# A nanobody against a zeta toxin domain-containing protein

The starting design is a nanobody that lays its three binding loops, CDR1 to CDR3, across the strands of a zeta toxin domain-containing protein from Bacteroidota.

Starting nanobody: QVQLQESGGGLVQPGGSLRLSCAASGSLSGIIFMGWYRQDPGKGRELVALIFSGGQTLYAGSVKGRFTISRDNAKNTVYLEMSSLKPEDTAVYYCNALIARDPDDFEMFWGQGTQVTVSS

Target: MINRINELLKENESFAFETTLSTRSYKNKISKAKEQGYTVTLLFFWLDNIELAKERVKIRVKEGGHHIPEDVIERRYLKGIYNLFDIYLPIIDNVLIFDNSYGKHELIAQKIITEELDILNKNKFSHLKEYYDKKR

The two are predicted to dock like this:
Amino acid sequence: MINRINELLKENESFAFETTLSTRSYKNKISKAKEQGYTVTLLFFWLDNIELAKERVKIRVKEGGHHIPEDVIERRYLKGIYNLFDIYLPIIDNVLIFDNSYGKHELIAQKIITEELDILNKNKFSHLKEYYDKKR
Amino acid sequence: QVQLQESGGGLVQPGGSLRLSCAASGSLSGIIFMGWYRQDPGKGRELVALIFSGGQTLYAGSVKGRFTISRDNAKNTVYLEMSSLKPEDTAVYYCNALIARDPDDFEMFWGQGTQVTVSS
């Protein structure tokens, strides 16, 4: 993931993030790109429940990935959503939020440069937002 | 792999129109969106317009009402119809595509770019 993002920055391309933004390290890379005059686009691919996230990690383990305990997967899933709302939505020029749960990549919300967050699927966005609102 | 070939760029007067085309070839199953970015000299690429596999479209605020993105699925070609062109629309326009190879494996592809120059 981090190496992929660095490659996209070198090529002046938009970022493609996995469904978790559990680390804060991307904030500095985004700020640096904006200082250089780039417009940054974030693609956030959301899985609509934690159990699906666990299932997706189990598939990667079978394909040769490292085992990840389920409590770590849950924590990263939630942290990614918290960081989306707390860190990345305020600072990123263009944000596209997708439901990536069931073989279709539905755009459920978007933020474009000078516009407020535009919610395209209210039910699914509300489901995503419930995870954030439960954050203490 | 995926190859994207842009065409239709050129020199046009302010208020004029152009139509850009992007023909896609190669392993095209799994397209999430295709679209257009543009780049001023010395800057990064700026989103212009996207069209999603379900037919939804998205435009940057600076081009809404002037640009129209469309798709011809039979030709695997995406078009950008640009009207009421302004000098600030001068840029290299890049076609792009985002493709999901599986639920967690995404690839983004770019064309070589086509120059649009709006000058009196």
């Amino acid at each position: 993931m981090i190496n992929r993002i660095n490659e996209l920055l070198k090529e002046n391309e938009s970022f493609a993030f996995e469904t978790t933004l559990s680390t804060r390290s991307y904030k500095n890379k985004i700020s640096k790109a904006k200082e250089q005059g780039y417009t940054v686009t974030l693609l956030f691919f959301w899985l609509d429940n934690i159990e699906l996230a666990k299932e997706r990690v189990k598939i990667r383990v079978k394909e040769g990935g490292h085992h990840i305990p389920e409590d770590v997967i849950e924590r990263r899933y939630l942290k990614g959503i918290y960081n989306l709302f707390d860190i990345y939505l305020p600072i990123i020029d263009n944000v596209l939020i997708f439901d990536n749960s069931y073989g279709k990549h539905e755009l459920i919300a978007q933020k474009i440069i000078t516009e407020e967050l535009d919610i395209l699927n209210k039910n699914k966005f509300s489901h995503l937002k419930e995870y954030y609102d439960k954050k203490r | 792999q995926v190859q994207l070939q842009e065409s239709g760029g050129g020199l046009v007067q302010p208020g004029g129109s152009l139509r850009l085309s992007c023909a896609a070839s190669g392993s095209l199953s799994g397209i999430i969106f295709m679209g257009w970015y543009r780049q001023d000299p010395g800057k990064g690429r700026e989103l212009v317009a996207l069209i999603f596999s379900g037919g939804q479209t998205l435009y940057a605020g600076s081009v809404k009402g002037r640009f129209t993105i469309s798709r011809d699925n039979a030709k695997n070609t995406v078009y950008l119809e640009m009207s009421s062109l302004k000098p600030e629309d001068t840029a290299v326009y890049y076609c792009n595509a985002l493709i999901a190879r599986d639920p967690d494996d995404f690839e983004m592809f770019w064309g070589q770019g086509t120059q649009v120059t709006v000058s009196s």

Hydrophobic nanobody side chains cover target Leu43, Phe45, Phe98 and Leu107, while CDR3 reaches the target's helical Arg56 and Arg60. Numbering is sequential along each chain, with no antibody scheme applied.

All structures and binding outcomes here are computed predictions, not laboratory measurements. Each variant mutates the incumbent, the best nanobody so far, and is carried forward only if it improves on it.

## CDR2 and the target's strands

Does Phe52His + Gly54Asp + Met108Phe sacrifice binding strength? Phe52 rests on target Phe98 and Leu107, Gly54 has no steady partner, and Met108 grazes target Leu43.

Prediction: Yes, modelled strength is sacrificed. The variant has no reliable placement. A more polar residue 52 may suit the hydrophobic patch poorly, but the three effects cannot be separated.

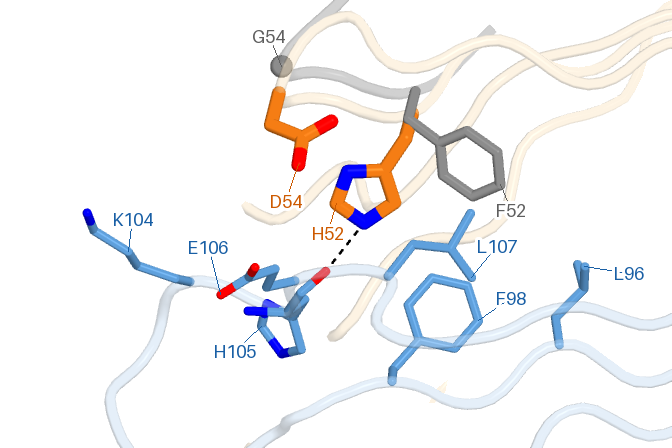
Phe52His and Gly54Asp near target Phe98, Glu106 and Leu107, with old side chains gray, new ones orange and target residues blue. In every panel, a dashed line is a polar contact in that particular model; the text counts only contacts that most of the models share.

Is Leu58Phe + Leu98Asp + Phe106His enhancing, neutral or detrimental for affinity? Leu58 contacts target Gln110 and Ile112, Leu98 meets target Leu43, and Phe106 meets target Phe45.

Prediction: Strongly detrimental to computed affinity. No dependable pose emerges. Placing charged or polar groups against hydrophobic strand residues is a plausible cost, as is extra bulk at 58.

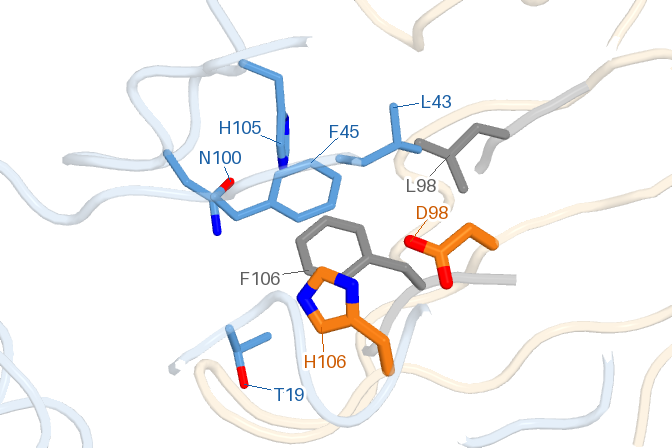
Phe106His and Leu98Asp with target Leu43 and Phe45.

Does Gln56Lys raise binding? The glutamine only brushes target Leu107.

Prediction: It does raise predicted binding, and this variant becomes the incumbent. Lys56 lies against target Leu120, suggesting that its long hydrocarbon stem supplies useful packing.

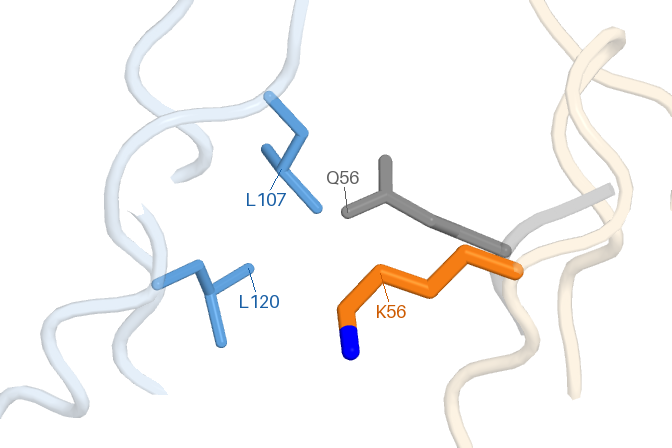
Gln56Lys beside target Leu107 and Leu120.

Does Phe52His + Lys56Arg + Leu58Ile gain or lose affinity? Phe52 covers target Phe98 and Leu107, Lys56 touches target Leu120, and Leu58 meets target Gln110 and Ile112.

Prediction: It loses predicted affinity. Arg56 retains target Leu120, and Ile58 adds target Leu96 and Leu107. His52 keeps target Phe98 but exchanges Leu107 for a hydrogen bond to the target's His105 backbone. That may be a poor trade, though no mutation is isolated.

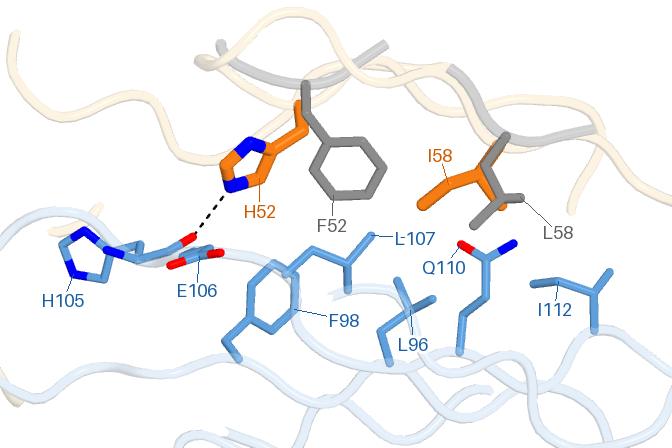
Leu58Ile and Phe52His with target Phe98, Leu107, Gln110 and Ile112.

## CDR3 and neighbouring CDR1

Does Asp104Ile sacrifice binding strength? In the incumbent, Asp104 forms a salt bridge with target Arg56.

Prediction: Yes, expected strength falls. Ile104 leans on target Arg60, while nanobody Phe33 and Lys56 lose their contacts with target Phe98 and Leu120, respectively. Hydrophobic packing apparently cannot replace a negative charge beside these arginines.

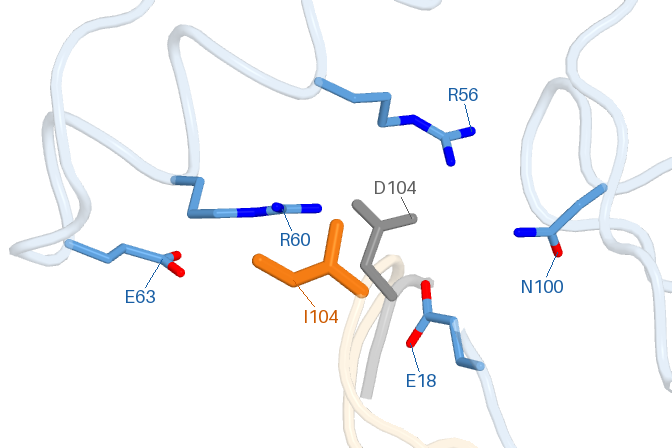
Asp104Ile near target Arg56 and Arg60.

How would you classify the effect on affinity of Asp104Tyr, which replaces the same partner of target Arg56?

Prediction: Strongly detrimental in the model. The nanobody cannot be placed with confidence. Tyrosine also removes the charge, and its large ring may be harder to accommodate.

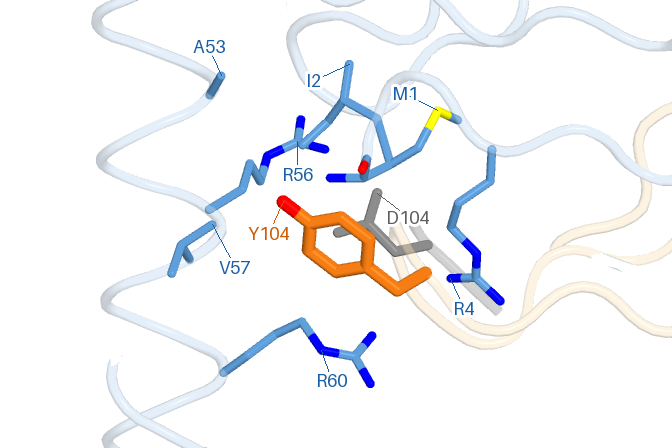
Asp104Tyr with target Arg56, Val57 and Arg60.

Does Phe33Leu raise binding? This CDR1 ring spans target Leu43 and Phe98.

Prediction: It doesn't; it lowers predicted binding. Leu33 only skims target Phe98, and nanobody Asp104 loses its salt bridge to target Arg56. Leucine seems too small to cover both strand residues.

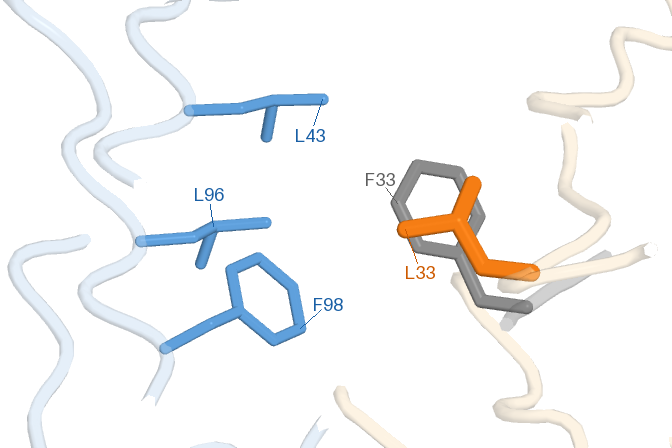
Phe33Leu with target Leu43, Leu96 and Phe98.

Does Pro103Gly gain or lose affinity? The proline's backbone hydrogen-bonds to target Asn100.

Prediction: It loses a great deal of modelled affinity. No trustworthy pose is found. Proline restricts the backbone whereas glycine frees it, so CDR3 may no longer hold its binding shape.

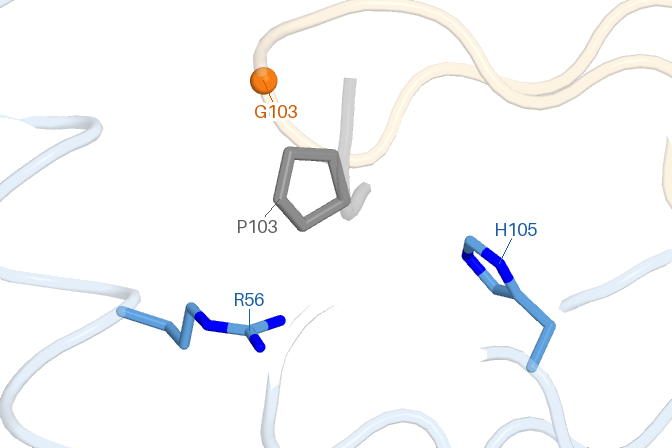
Pro103Gly, laid onto the earlier design's pose, near target Arg56 and His105.

Does Phe106Tyr sacrifice binding strength? Phe106 sits against target Phe45 and His105.

Prediction: Yes, computed strength drops. Tyr106 keeps target Phe45 and hydrogen-bonds to target Asn100, but nanobody Phe33 leaves target Phe98 and nanobody Asp104 loses target Arg56. Fitting in the hydroxyl may cost more elsewhere than it earns locally.

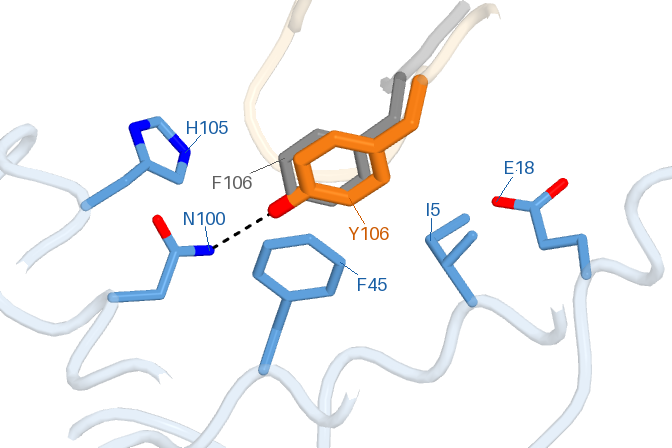
Phe106Tyr with target Phe45, Asn100 and His105.

## The loops and the target's strand around Glu106

Is Phe52Ile + Gly54Asp + Phe106Tyr enhancing, neutral or detrimental? Phe52 contacts target Phe98 and Leu107, Gly54 has no stable contact, and Phe106 touches target Phe45 and His105.

Prediction: Enhancing for predicted affinity, so all three mutations join the incumbent. Ile52 keeps both hydrophobic partners. Asp54 touches target Glu106 and hydrogen-bonds to the target's Leu107 backbone, while nanobody Lys56 gains a salt bridge to that glutamate. Tyr106 meets target Glu18 and Phe45 and bonds to target Asn100, although nanobody Pro103 and Asp104 lose their bonds to target Asn100 and Arg56. Since Phe106Tyr alone fares worse, the CDR2 pair probably drives the gain, separately or in concert with it.

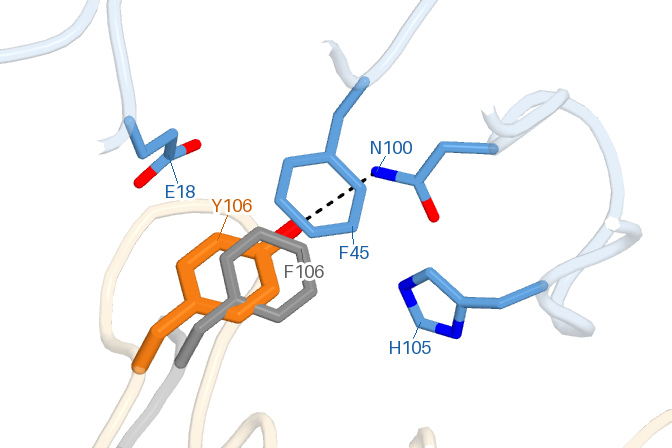
Phe106Tyr with target Glu18, Phe45, Asn100 and His105.

Does Ile31Leu + Ile52His + Asp105Glu raise binding? Of the original residues, only Ile52 has steady partners, target Phe98 and Leu107.

Prediction: It doesn't; modelled binding falls sharply. Leu31 and Glu105 stay unengaged. His52 again trades target Leu107 for the target's His105 backbone, and nanobody Asp54 and Lys56 lose their newly gained links. Histidine is the likeliest cause, perhaps by displacing CDR2.

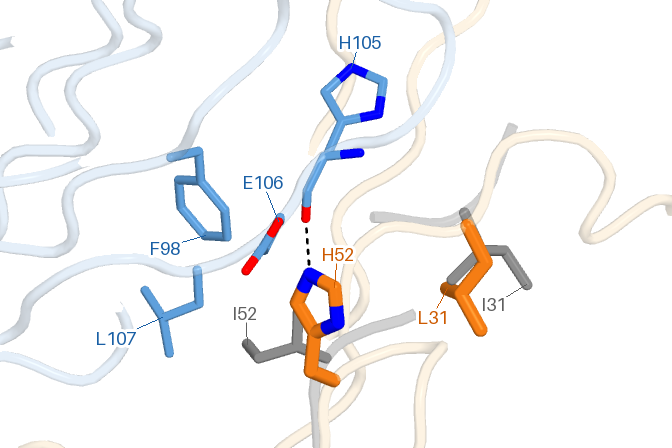
Ile52His and Ile31Leu with target Phe98, His105, Glu106 and Leu107.

Does Leu58Asn gain or lose affinity? Leu58 now nestles against target Leu96, Gln110 and Ile112.

Prediction: It loses heavily in computed affinity. The nanobody shifts, Asn58 lands on target Leu107, and nanobody Ile52 leaves target Phe98. The leucine probably acts as a hydrophobic anchor that a polar amide cannot replace.

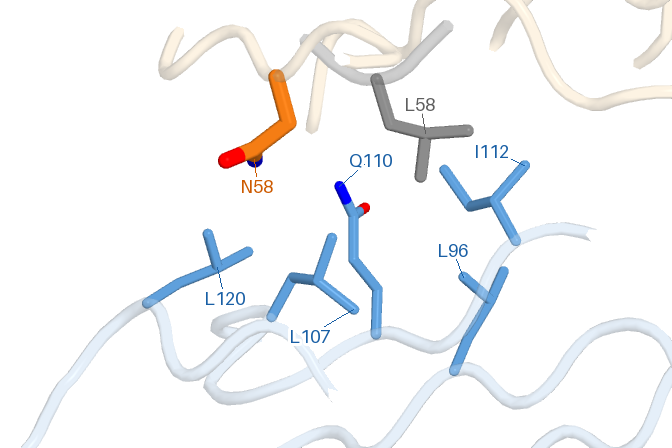
Leu58Asn with target Leu96, Leu107, Gln110 and Ile112.

Does Ser29Asp + Ile31Val + Met108Gln sacrifice binding strength? Ser29 and Ile31 make no lasting contact, while Met108 touches target Ala16.

Prediction: No, predicted strength is roughly preserved, and the incumbent stays. Asp29 and Val31 remain unengaged, and Gln108 grazes target Ala16. These positions appear peripheral.

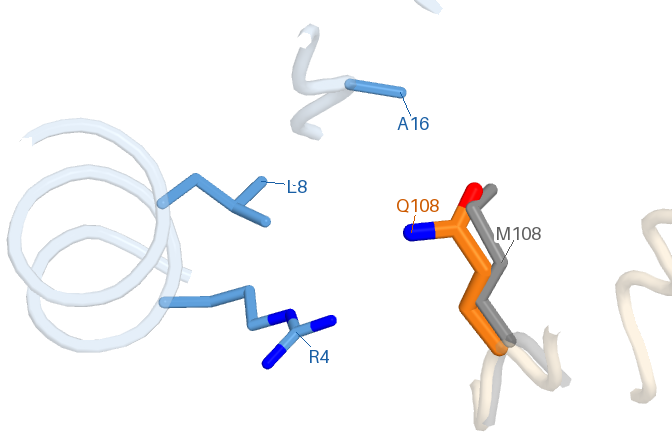
Met108Gln near target Arg4, Leu8 and Ala16.

How would you classify the effect on affinity of Ile52Pro + Ser53Tyr + Tyr106His? Ile52 covers target Phe98 and Leu107, Ser53 brushes target His105, and Tyr106 engages target Glu18, Phae45 and Asn100.

Prediction: Strongly detrimental to expected affinity. Pro52 scarcely reaches target Leu107, Tyr53 finds no steady partner, and the CDR2 links to target Glu106 disappear. His106 bonds to target Glu18 and Arg4 instead of Asn100. Proline may distort CDR2, but the other mutations could share the blame.

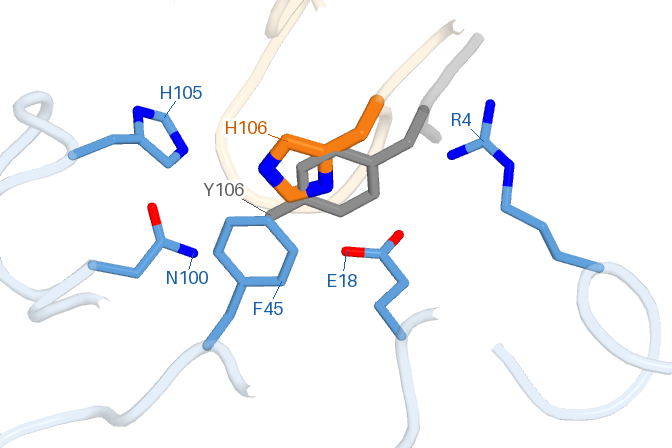
Tyr106His with target Arg4, Glu18, Phe45 and Asn100.

## The target's hydrophobic face

Does Ile32Val raise binding? Ile32, in CDR1, sits among target Phe45, Phe98 and His105.

Prediction: It does in the model, and Val32 is carried forward. It gives up target Phe45 but keeps the other two, while nanobody Tyr106 gains packing and a hydrogen bond with target His105. The smaller side chain may leave room for the tyrosine to settle.

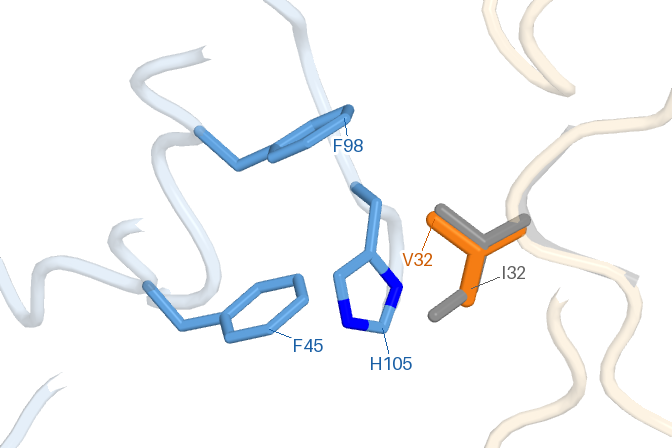
Ile32Val with target Phe45, Phe98 and His105.

Does Tyr106Arg gain or lose affinity? Tyr106 lies against target Glu18, Phe45 and His105, hydrogen-bonding to target Asn100 and His105.

Prediction: It loses predicted affinity. Arg106 keeps target Phe45 and forms a salt bridge with target Glu18, but both hydrogen bonds vanish and nanobody Leu98 leaves target Phe45. The charge pair apparently does not repay those losses.

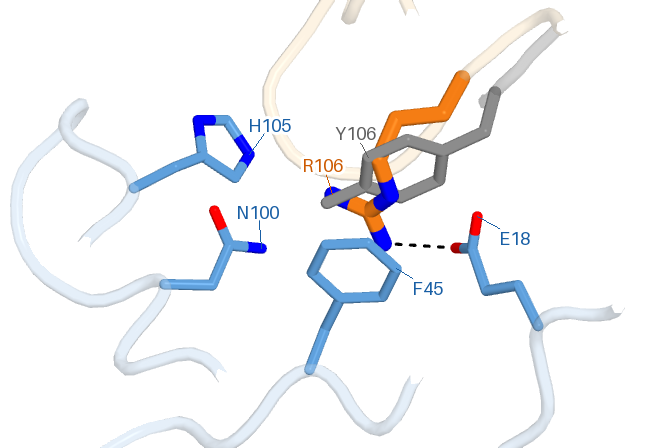
Tyr106Arg with target Glu18, Phe45, Asn100 and His105.

Does Leu58Tyr sacrifice binding strength? The incumbent's Leu58 contacts target Leu96 and Gln110.

Prediction: Yes, much of the modelled strength is sacrificed. The pose moves, Tyr58 meets target Leu107 and Leu120, and nanobody Val32 and Lys64 lose target Phe98 and Glu115, respectively. Together with Leu58Asn, this suggests a site sensitive to both shape and polarity.

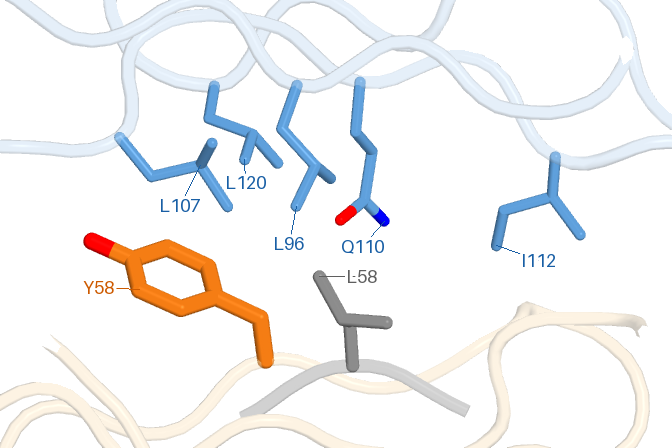
Leu58Tyr with target Leu96, Leu107, Gln110 and Leu120.

## The whole interface

The best design carries Ile32Val + Phe52Ile + Gly54Asp + Gln56Lys + Phe106Tyr. Its predicted binding is far better than that of the starting nanobody, with moderate confidence in the modelled interface.

Final nanobody: QVQLQESGGGLVQPGGSLRLSCAASGSLSGIVFMGWYRQDPGKGRELVALIISDGKTLYAGSVKGRFTISRDNAKNTVYLEMSSLKPEDTAVYYCNALIARDPDDYEMFWGQGTQVTVSS

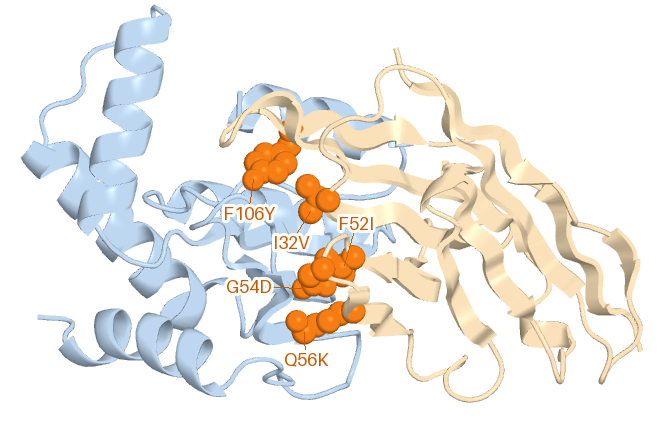
The final complex, with the target pale blue, the nanobody pale orange and side chains that differ from the start as orange spheres.

What does this target want from a binder?

The predictions favor closely fitted hydrophobic cover for the target's strands: a small Val32 and an aromatic Phe33 against target Phe98, Ile52 across target Phe98 and Leu107, and Leu58 against target Leu96.

Around that core they favor well-placed polar groups. Nanobody Asp54 and Lys56 bond to the target's Leu107 backbone, and the lysine pairs with target Glu106. CDR3 does best with a rigid Pro103 and an acidic Asp104 facing the target's arginines. Nanobody Tyr106 links target Asn100 and His105, although tyrosine appears in an improved design only alongside the CDR2 mutations.

The predictions argue against removing the charge at binder position 104, loosening 103, shrinking 33, putting arginine at 106, or placing asparagine or tyrosine at 58. Histidine at 52 also looks unfavorable, though it is only ever tried with other mutations.